The binder covers a largely hydrophobic surface of C-type lectin domain family 19 member A, from jawed vertebrates. This surface takes in a helix near the target's amino terminus and several loops and strands, with aromatic rings, leucines and prolines lying among a few polar groups.

The target sequence is: MQRWTLWAAAFLTLHSAQAFPQTDISISPALPELPLPSLCPLFWMEFKGHCYRFFPLNKTWAEADLYCSEFSVGRKSAKLASIHSWEENVFVYDLVNSCVPGIPADVWTGLHDHRQEGQFEWTDGSSYDYSYWDGSQPDDGVHADPEEEDCVQIWYRPTSALRSWNDNTCSRKFPFVCKIPSLTIH

The starting binder, a 93-residue miniprotein with three helices, is: SIEEAREDMLDYSAFILEQAIERNPSPSTVLKALEKYYELFDRSIDREIRRIYARLRRSRGRRSASRRSRRYIRELNLIRDRFKAFLDIVREA

Predicted starting complex, target first:
């Protein structure tokens, strides 16, 4: 198959999308005024007062959280996503899978028990009041390395419960979802 | 910014290709995934452009801000058009 040839053509096409000062300019006559809220930045999706963005970049858990913190809305910085309800869990998982149907990814969340084994907490400081662990569960085994399997992802396996959570080694690299409160503009 | 839009487009395209190679290397799978991302990308760009127009109507025409905003709109349209051209290349292969 010619996948690498297609990819090379893609990179060349996308790279040549740098700003040309040309005009493709016919401003469409009268875009409808949509009411507008809202308040998430470009590429961030709103759900119930927060903005979320999936980053298809493989980073360690700590690198991912630091990457999130480089984005801000108002005075608030983003963190790895916390999840507090089934509906939020569905939204976060579907955000990832809307990009690549049928090719699910394992993604970092903000959940960890790094400070005290078995005491899970979100990096954004919110309450640990919801969980959806896969049936294998986090184990509370002895750590050979203090950061082994202290970090939590939403994952996919053919036999796992859909949208379930798994603990994993924090130094492994996965894509991730950032979350930040949305700005109220009006 | 234009750099954010370019980076988002490139990051997603690379991720889609890497996942497709790992799991299902058919050209039609890659094309479908890229088209799905394009739908999201297109809607995001449209929303940004509408926000800029709304801001321009309220700002009462500071000329330099208006020129920067219209240039930004043109550049957003250009990068969207380039991604569409890329999809056409993939579709013809």
């Amino acid at each position: 198959m010619q996948r690498w040839t297609l990819w090379a053509a893609a990179f060349l096409t996308l790279h040549s999308a740098q700003a040309f000062p040309q005009t493709d300019i016919s401003i469409s006559p009268a875009l409808p005024e949509l009411p507008l809220p809202s308040l998430c930045p470009l590429f961030w999706m709103e759900f119930k007062g927060h903005c979320y963005r999936f980053f298809p970049l493989n980073k360690t858990w700590a690198e991912a959280d630091l990457y999130c913190s480089e984005f801000s809305v108002g005075r608030k910085s983003a963190k790895l996503a916390s999840i507090h309800s089934w509906e939020e869990n569905v939204f976060v998982y579907d955000l990832v899978n809307s990009c690549v149907p049928g090719i699910p990814a394992d993604v970092w969340t903000g959940l960890h028990d790094h400070r005290q084994e078995g005491q899970f907490e979100w990096t954004d400081g919110s309450s640990y009041d919801y969980s959806y662990w896969d049936g294998s569960q986090p184990d509370d085994g002895v750590h050979a390395d203090p950061e082994e399997e202290d970090c939590v992802q939403i994952w996919y396996r053919p036999t796992s419960a859909l949208r379930s959570w798994n603990d994993n080694t924090c130094s492994r690299k996965f894509p991730f979802v950032c979350k930040i409160p949305s700005l109220t503009i009006h | 910014s234009i750099e954010e839009a370019r980076e988002d487009m490139l990051d997603y395209s690379a991720f889609i290709l890497e996942q497709a190679i790992e799991r299902n290397p058919s050209p039609s799978t890659v094309l479908k995934a890229l088209e799905k991302y394009y739908e999201l990308f297109d809607r995001s760009i449209d929303r940004e452009i509408r926000r800029i127009y709304a801001r321009l109507r309220r700002s009462r025409g500071r000329r330099s801000a208006s020129r920067r905003s219209r240039r930004y709109i043109r550049e957003l349209n250009l990068i969207r058009d380039r991604f569409k051209a890329f999809l056409d290349i993939v579709r013809e292969a």

All structures and binding effects described here come from computation rather than measurement. Each round edits the best design so far and is judged against it.

The first round makes the edit Y37F, in the binder's second helix. Its predicted effect on the binder's hold on the target is a much looser grip. Tyr37 only grazes the target's Cys99, and phenylalanine removes just its hydroxyl, yet the edited binder cannot be placed reliably. That one light contact does not explain so large an effect. Tyr37 stays.

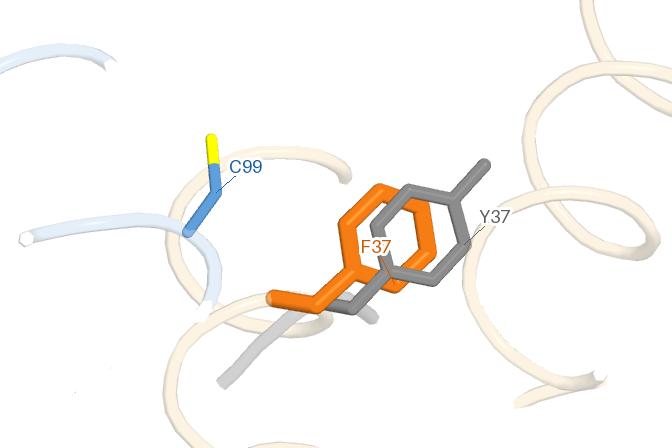
The Y37F edit near the target's Cys99, with the old side chain in gray, the new one in orange and target residues in blue. In every panel, a dashed line is a polar contact in that particular model; some don't hold up in repeat predictions, and the text doesn't count them.

Round two tries D8A/L56I, a probable large improvement. In the first helix, Asp8 lies against the target's Phe43 and forms a salt bridge with its Arg53; alanine keeps only the Phe43 contact. Position 56, in the second helix, has no lasting target contact with either side chain. The binder shifts: its Tyr12 trades a backbone hydrogen bond to the target's Phe54 for one to Cys99, and its Glu18 bonds to the target's Asn58. The new seating may outweigh the lost salt bridge, though neither edit can be credited alone. Both are carried forward.

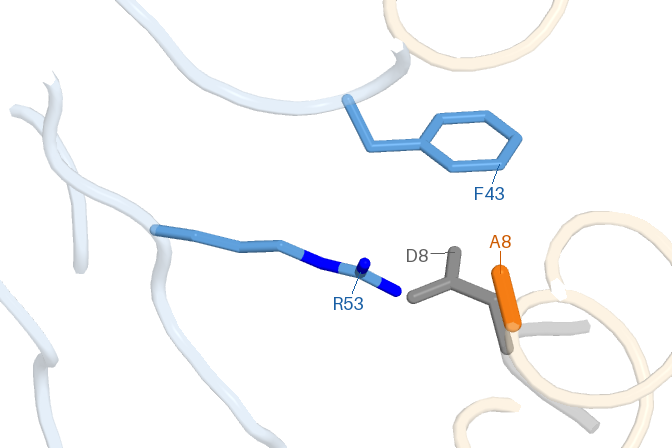
The D8A edit beside the target's Phe43 and Arg53.

With S44A in place in round three, predicted binding falls sharply. Serine and alanine at this second-helix position both touch the target's Phe43. The losses appear elsewhere, between the binder's Arg23 and the target's Pro104 and between the binder's Ile89 and the target's Ala10. The local contacts leave the need for a hydroxyl unexplained, and Ser44 is retained.

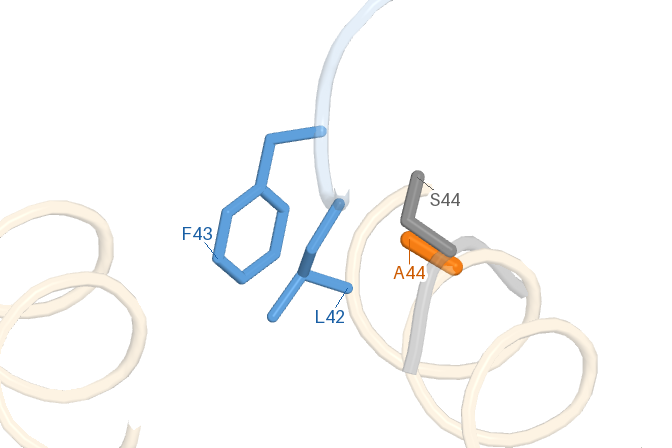
The S44A edit beside the target's Leu42 and Phe43.

The edit in round four is F15W, and the modelled hold becomes tighter. Phe15, in the first helix, rests against the target's Pro56, Val100 and Pro175. Tryptophan keeps these partners, reaches Phe54 and Ala105 as well, and hydrogen-bonds to Asn58. The indole seems to suit this site because it offers both a broader nonpolar face and an NH donor, which phenylalanine lacks. Trp15 joins the best design so far.

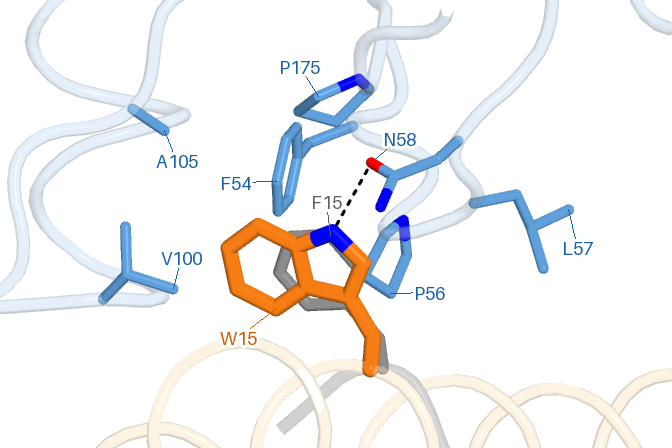
The F15W edit among the target's Phe54, Pro56, Asn58, Val100, Ala105 and Pro175.

Round five introduces V30E, a probable large impairment. Val30, in the second helix, sits against the target's Trp7. Glutamate gives this up for a salt bridge with the target's Arg3, and the binder's Trp15 loses the target's Phe54. An exposed ion pair is apparently poor compensation for nonpolar contact with an aromatic ring, so valine stays.

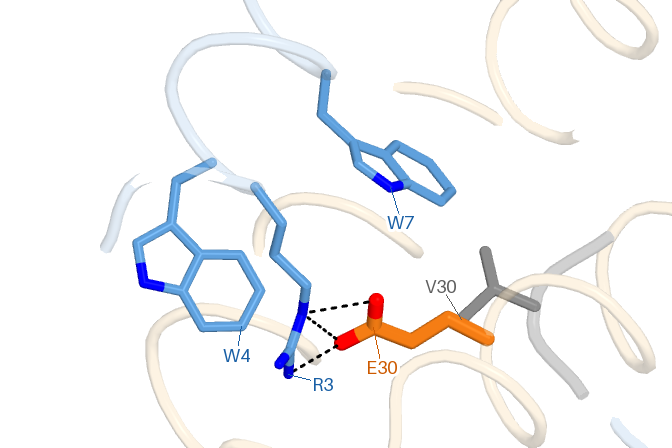
The V30E edit near the target's Arg3, Trp4 and Trp7.

With L17V/R51L in round six, computed binding falls. In the first helix, Leu17 meets the target's Trp7, whereas the shorter valine only brushes its Ala8. In the second, Arg51 hydrogen-bonds to the target's Ser38 and Cys40 backbone; leucine cannot make those bonds and contacts Pro35 instead. The binder also shifts position. Either loss could be responsible, and the pair is dropped.

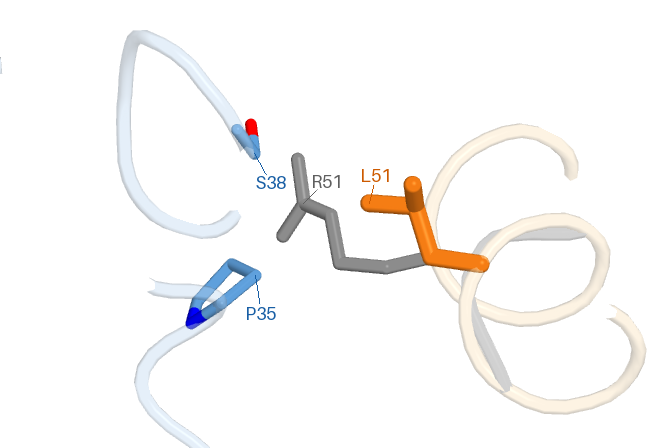
The R51L edit near the target's Pro35 and Ser38, with the old binder laid onto the new pose.

Round seven changes the third helix with L78E/R82D, and the predicted hold is looser. Leu78 skims the target's Pro21 and Thr23, while glutamate finds no regular partner. Arg82 lies along the target's Leu14 and donates hydrogen bonds to the backbone of Leu14 and Ser16. Aspartate, shorter and unable to donate such bonds, touches His15 as the binder moves. The lost bonds are a plausible cause, although the edits are not separated here. Neither is kept.

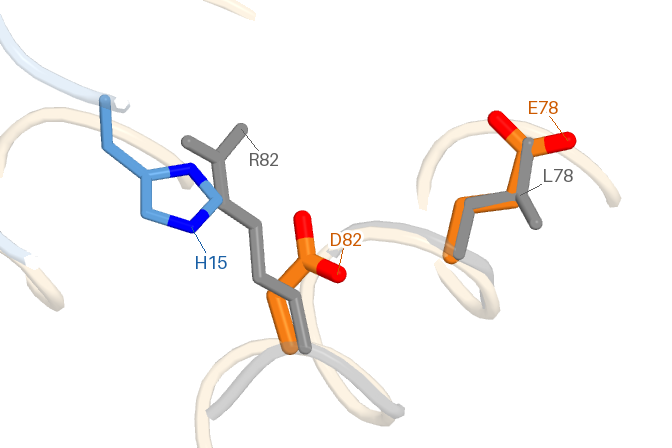
The L78E/R82D edits, with the target's His15 drawn and the old binder laid onto the new pose.

In round eight, L40V/R51A is a probable large impairment. Both positions are in the second helix. Leu40 covers the target's Ser98 and Cys99, but valine makes only a glancing contact with Met45. Ala51, like Leu51 before it, meets the target's Pro35 and forfeits the bonds to Ser38 and Cys40. This suggests that arginine's polar tip matters, though each replacement comes with a second edit. The pair is discarded.

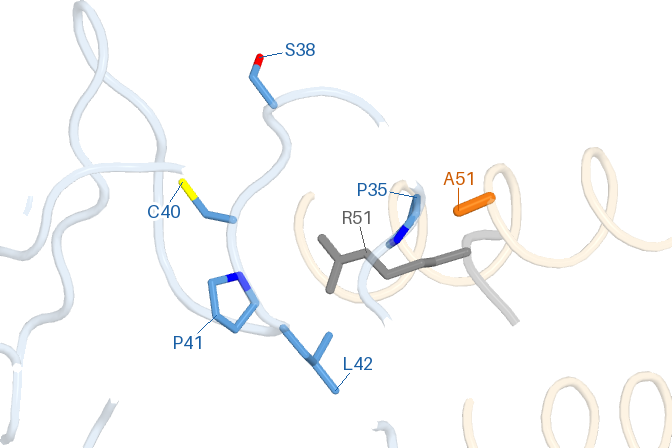
The R51A edit near the target's Pro35, Ser38, Cys40 and Leu42.

With S1H/L17K in round nine, modelled binding falls. At the binder's amino terminus, histidine grazes the target's Leu42 just as serine does. Lys17 leaves the target's Trp7 for Phe11, bringing a charge into aromatic surroundings. Both replacements of Leu17 thus lose the Trp7 contact, a possible common cause that neither round isolates. Ser1 and Leu17 remain.

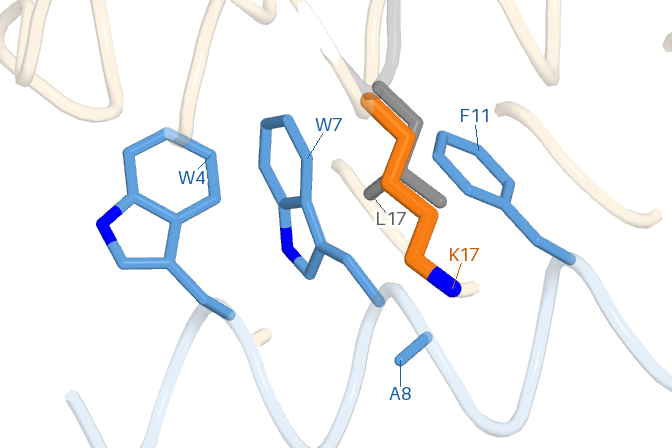
The L17K edit among the target's Trp4, Trp7, Ala8 and Phe11.

Round ten tests Y37R/R57Y in the second helix, and the computed hold is much looser. Position 57 stays clear of the target. Tyr37 by now rests against the target's Cys99, whereas arginine reaches Phe54 and bonds to the backbone of Leu95 and Val96. Meanwhile the binder's Tyr12 loses its contact and hydrogen bond with Cys99. New bonds may be worth little when they displace an existing arrangement, though R57Y could also contribute. Both edits are set aside.

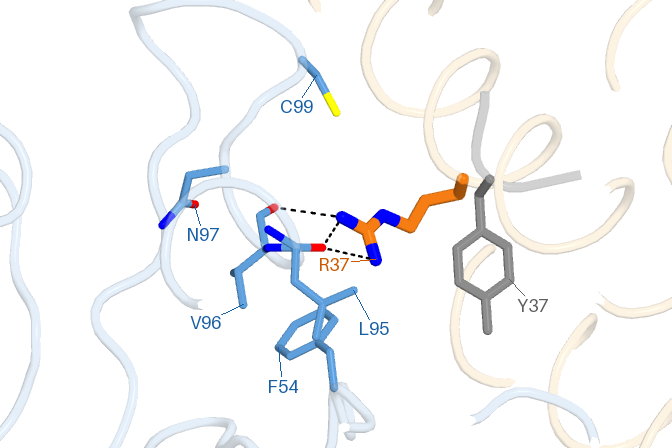
The Y37R edit near the target's Phe54, Leu95, Val96 and Cys99.

Round eleven makes R82E alone, a probable large impairment. Glutamate still touches the target's Leu14, but the backbone hydrogen bonds to Leu14 and Ser16 disappear. Backbone carbonyls need a donor, which arginine supplies and a carboxylate does not. That reading also fits the aspartate of round seven, and Arg82 is retained.

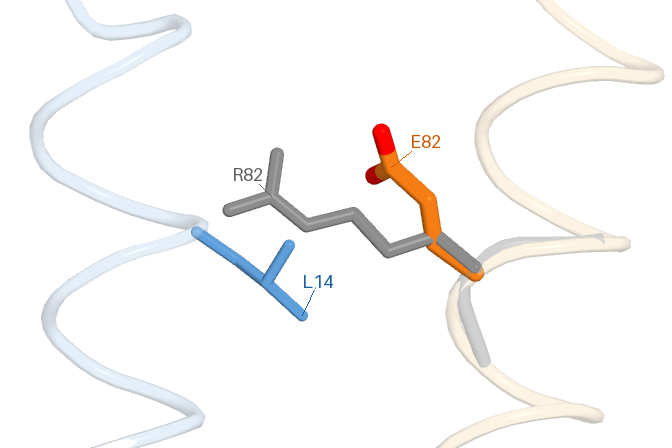
The R82E edit beside the target's Leu14, with the old binder laid onto the new pose.

With R23K/K36S in round twelve, predicted binding rises. Lys23, in the first helix, preserves arginine's hydrogen bond to the target's Pro104 backbone. Ser36, in the second, keeps lysine's contact with the target's Pro101 and adds a bond to its Ser98 backbone. A short polar side chain may fit well this close to the target's main chain, but the gain belongs to the pair. Both edits enter the best design so far.

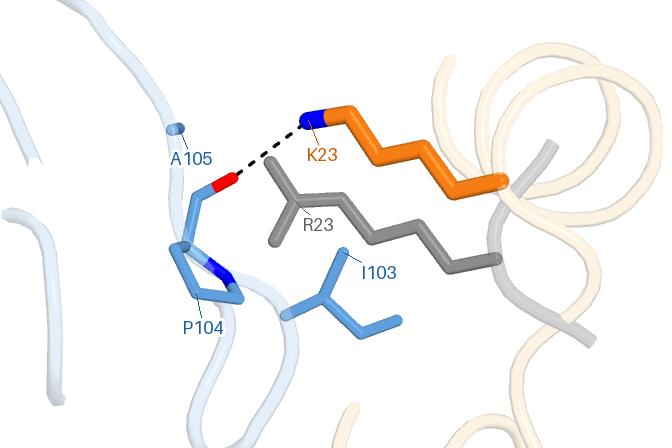
The R23K edit beside the target's Ile103, Pro104 and Ala105.

Round thirteen brings A8Y/Q19H to the first helix, and the modelled hold is much looser. Tyr8 keeps alanine's contact with the target's Phe43, reaches Arg53 and bonds to the Phe54 backbone. Gln19 lightly touches the target's Asn58 and Ile103, while histidine settles against Ile103 and Ala105 and bonds to the Ile103 backbone. Despite these additions, the binder's Tyr12 and Lys23 lose their hydrogen bonds to the target's Cys99 and Pro104. Neither edit is kept.

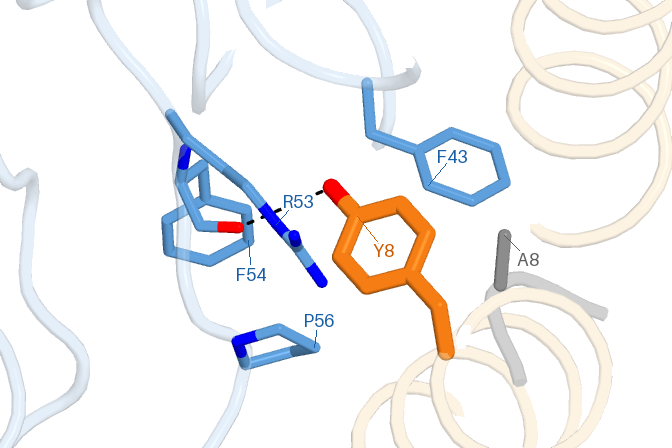
The A8Y edit near the target's Phe43, Arg53, Phe54 and Pro56.

In round fourteen, Y12F/L40V is a probable impairment. Phe12 stays against the target's Pro56 and gains Val100 in place of Cys99, but it has no hydroxyl to bond to the Cys99 backbone. Val40 only skims the target's Met45, Ser98 and Cys99, losing leucine's firmer contact. Both edits reduce contact around Cys99, which may account for the decline. The pair is dropped.

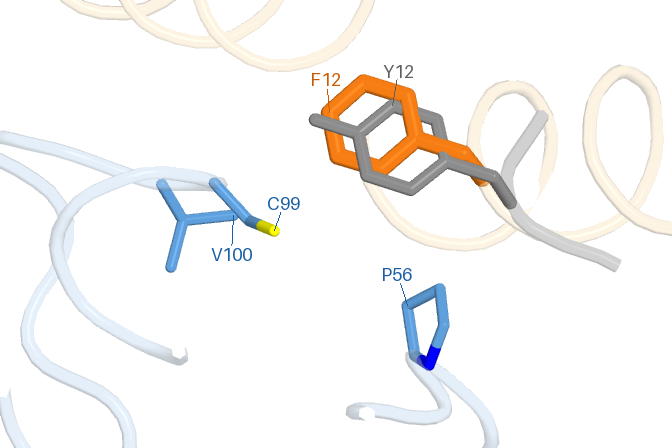
The Y12F edit beside the target's Pro56, Cys99 and Val100.

With A8Y alone in round fifteen, computed binding falls sharply. The tyrosine again meets the target's Phe43 and Arg53, while the binder's Trp15, Pro25 and Tyr37 lose the target's Phe54, Ile103 and Cys99, respectively. A bulky ring here probably disturbs the wider fit, and this edit is enough to account for round thirteen. Ala8 stays.

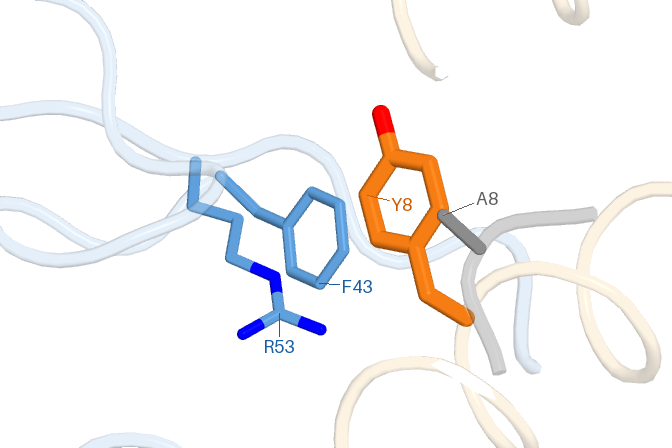
The A8Y edit beside the target's Phe43 and Arg53.

Round sixteen tries Q19H alone, and the predicted hold is neither tighter nor looser. Histidine again contacts the target's Ile103 and Ala105 and bonds to the Ile103 backbone, but the binder's Lys23 loses its bond to neighboring Pro104. One attachment to this loop appears to replace another, and Gln19 remains.

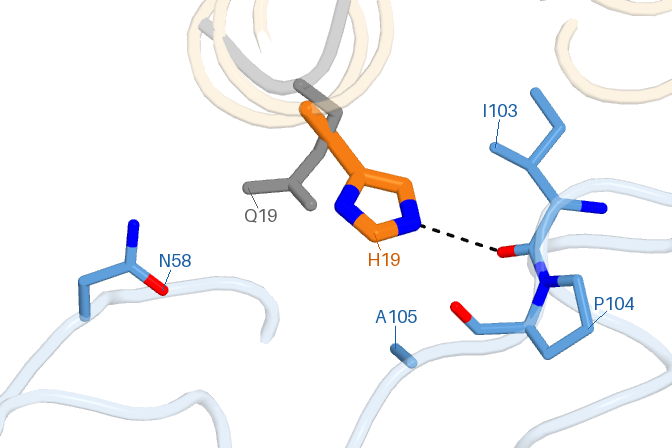
The Q19H edit near the target's Asn58, Ile103, Pro104 and Ala105.

In round seventeen, L10S/A93I is a probable wash. Serine gives up the contacts that Leu10, in the first helix, makes with the target's Leu14 and His15. Residue 93, at the carboxyl terminus, has no consistent partner before or after. The Leu10 contacts may be dispensable, unless the other edit masks their loss. Neither is carried forward.

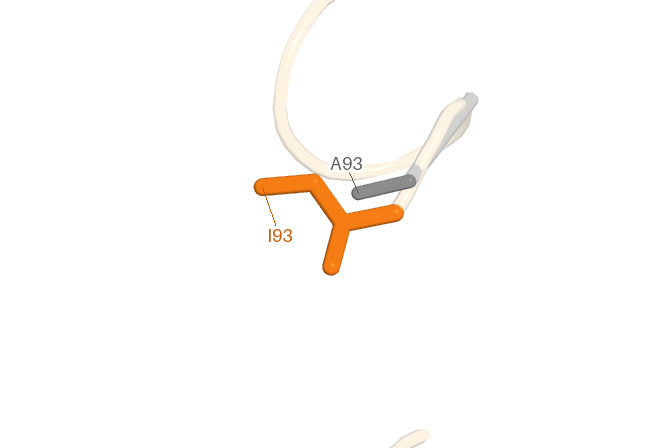
The A93I edit, with the old binder laid onto the new pose and no target residue close enough to draw.

The best design overall is that of round twelve, carrying D8A/F15W/R23K/K36S/L56I. It is predicted to bind far better than the start, with a confidently modelled interface.

Its sequence is: SIEEAREAMLDYSAWILEQAIEKNPSPSTVLKALESYYELFDRSIDREIRRIYARIRRSRGRRSASRRSRRYIRELNLIRDRFKAFLDIVREA

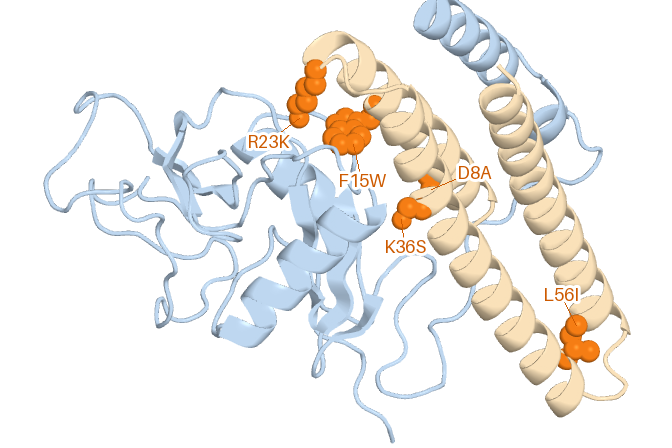
The final complex, with the target in pale blue, the binder in pale orange and side chains that differ from the start as orange spheres.

For this target, the predictions favor nonpolar contact reinforced by hydrogen bonds, many of them to its backbone. The clearest preferences are tryptophan at binder position 15, among the target's Pro56, Val100 and Pro175; nonpolar Val30 against the target's Trp7; and a long donor, Arg82, beside the target's Leu14. Near the target's Phe43, they favor a small residue at position 8 and serine at 44. Tyr37 is also preferred, although the roles of the hydroxyls at 37 and 44 remain unexplained.

Paired edits give more tentative support to the binder's Tyr12, Ser36 and Leu40 around the target's Ser98 and Cys99, to Lys23 at its Pro104, to Arg51 at its Cys40 and to Leu17. Positions 10, 19 and 93 appear more tolerant. The predictions argue against acidic residues at 30 and 82, a bulky ring at 8, and new contacts gained at the expense of the surrounding fit.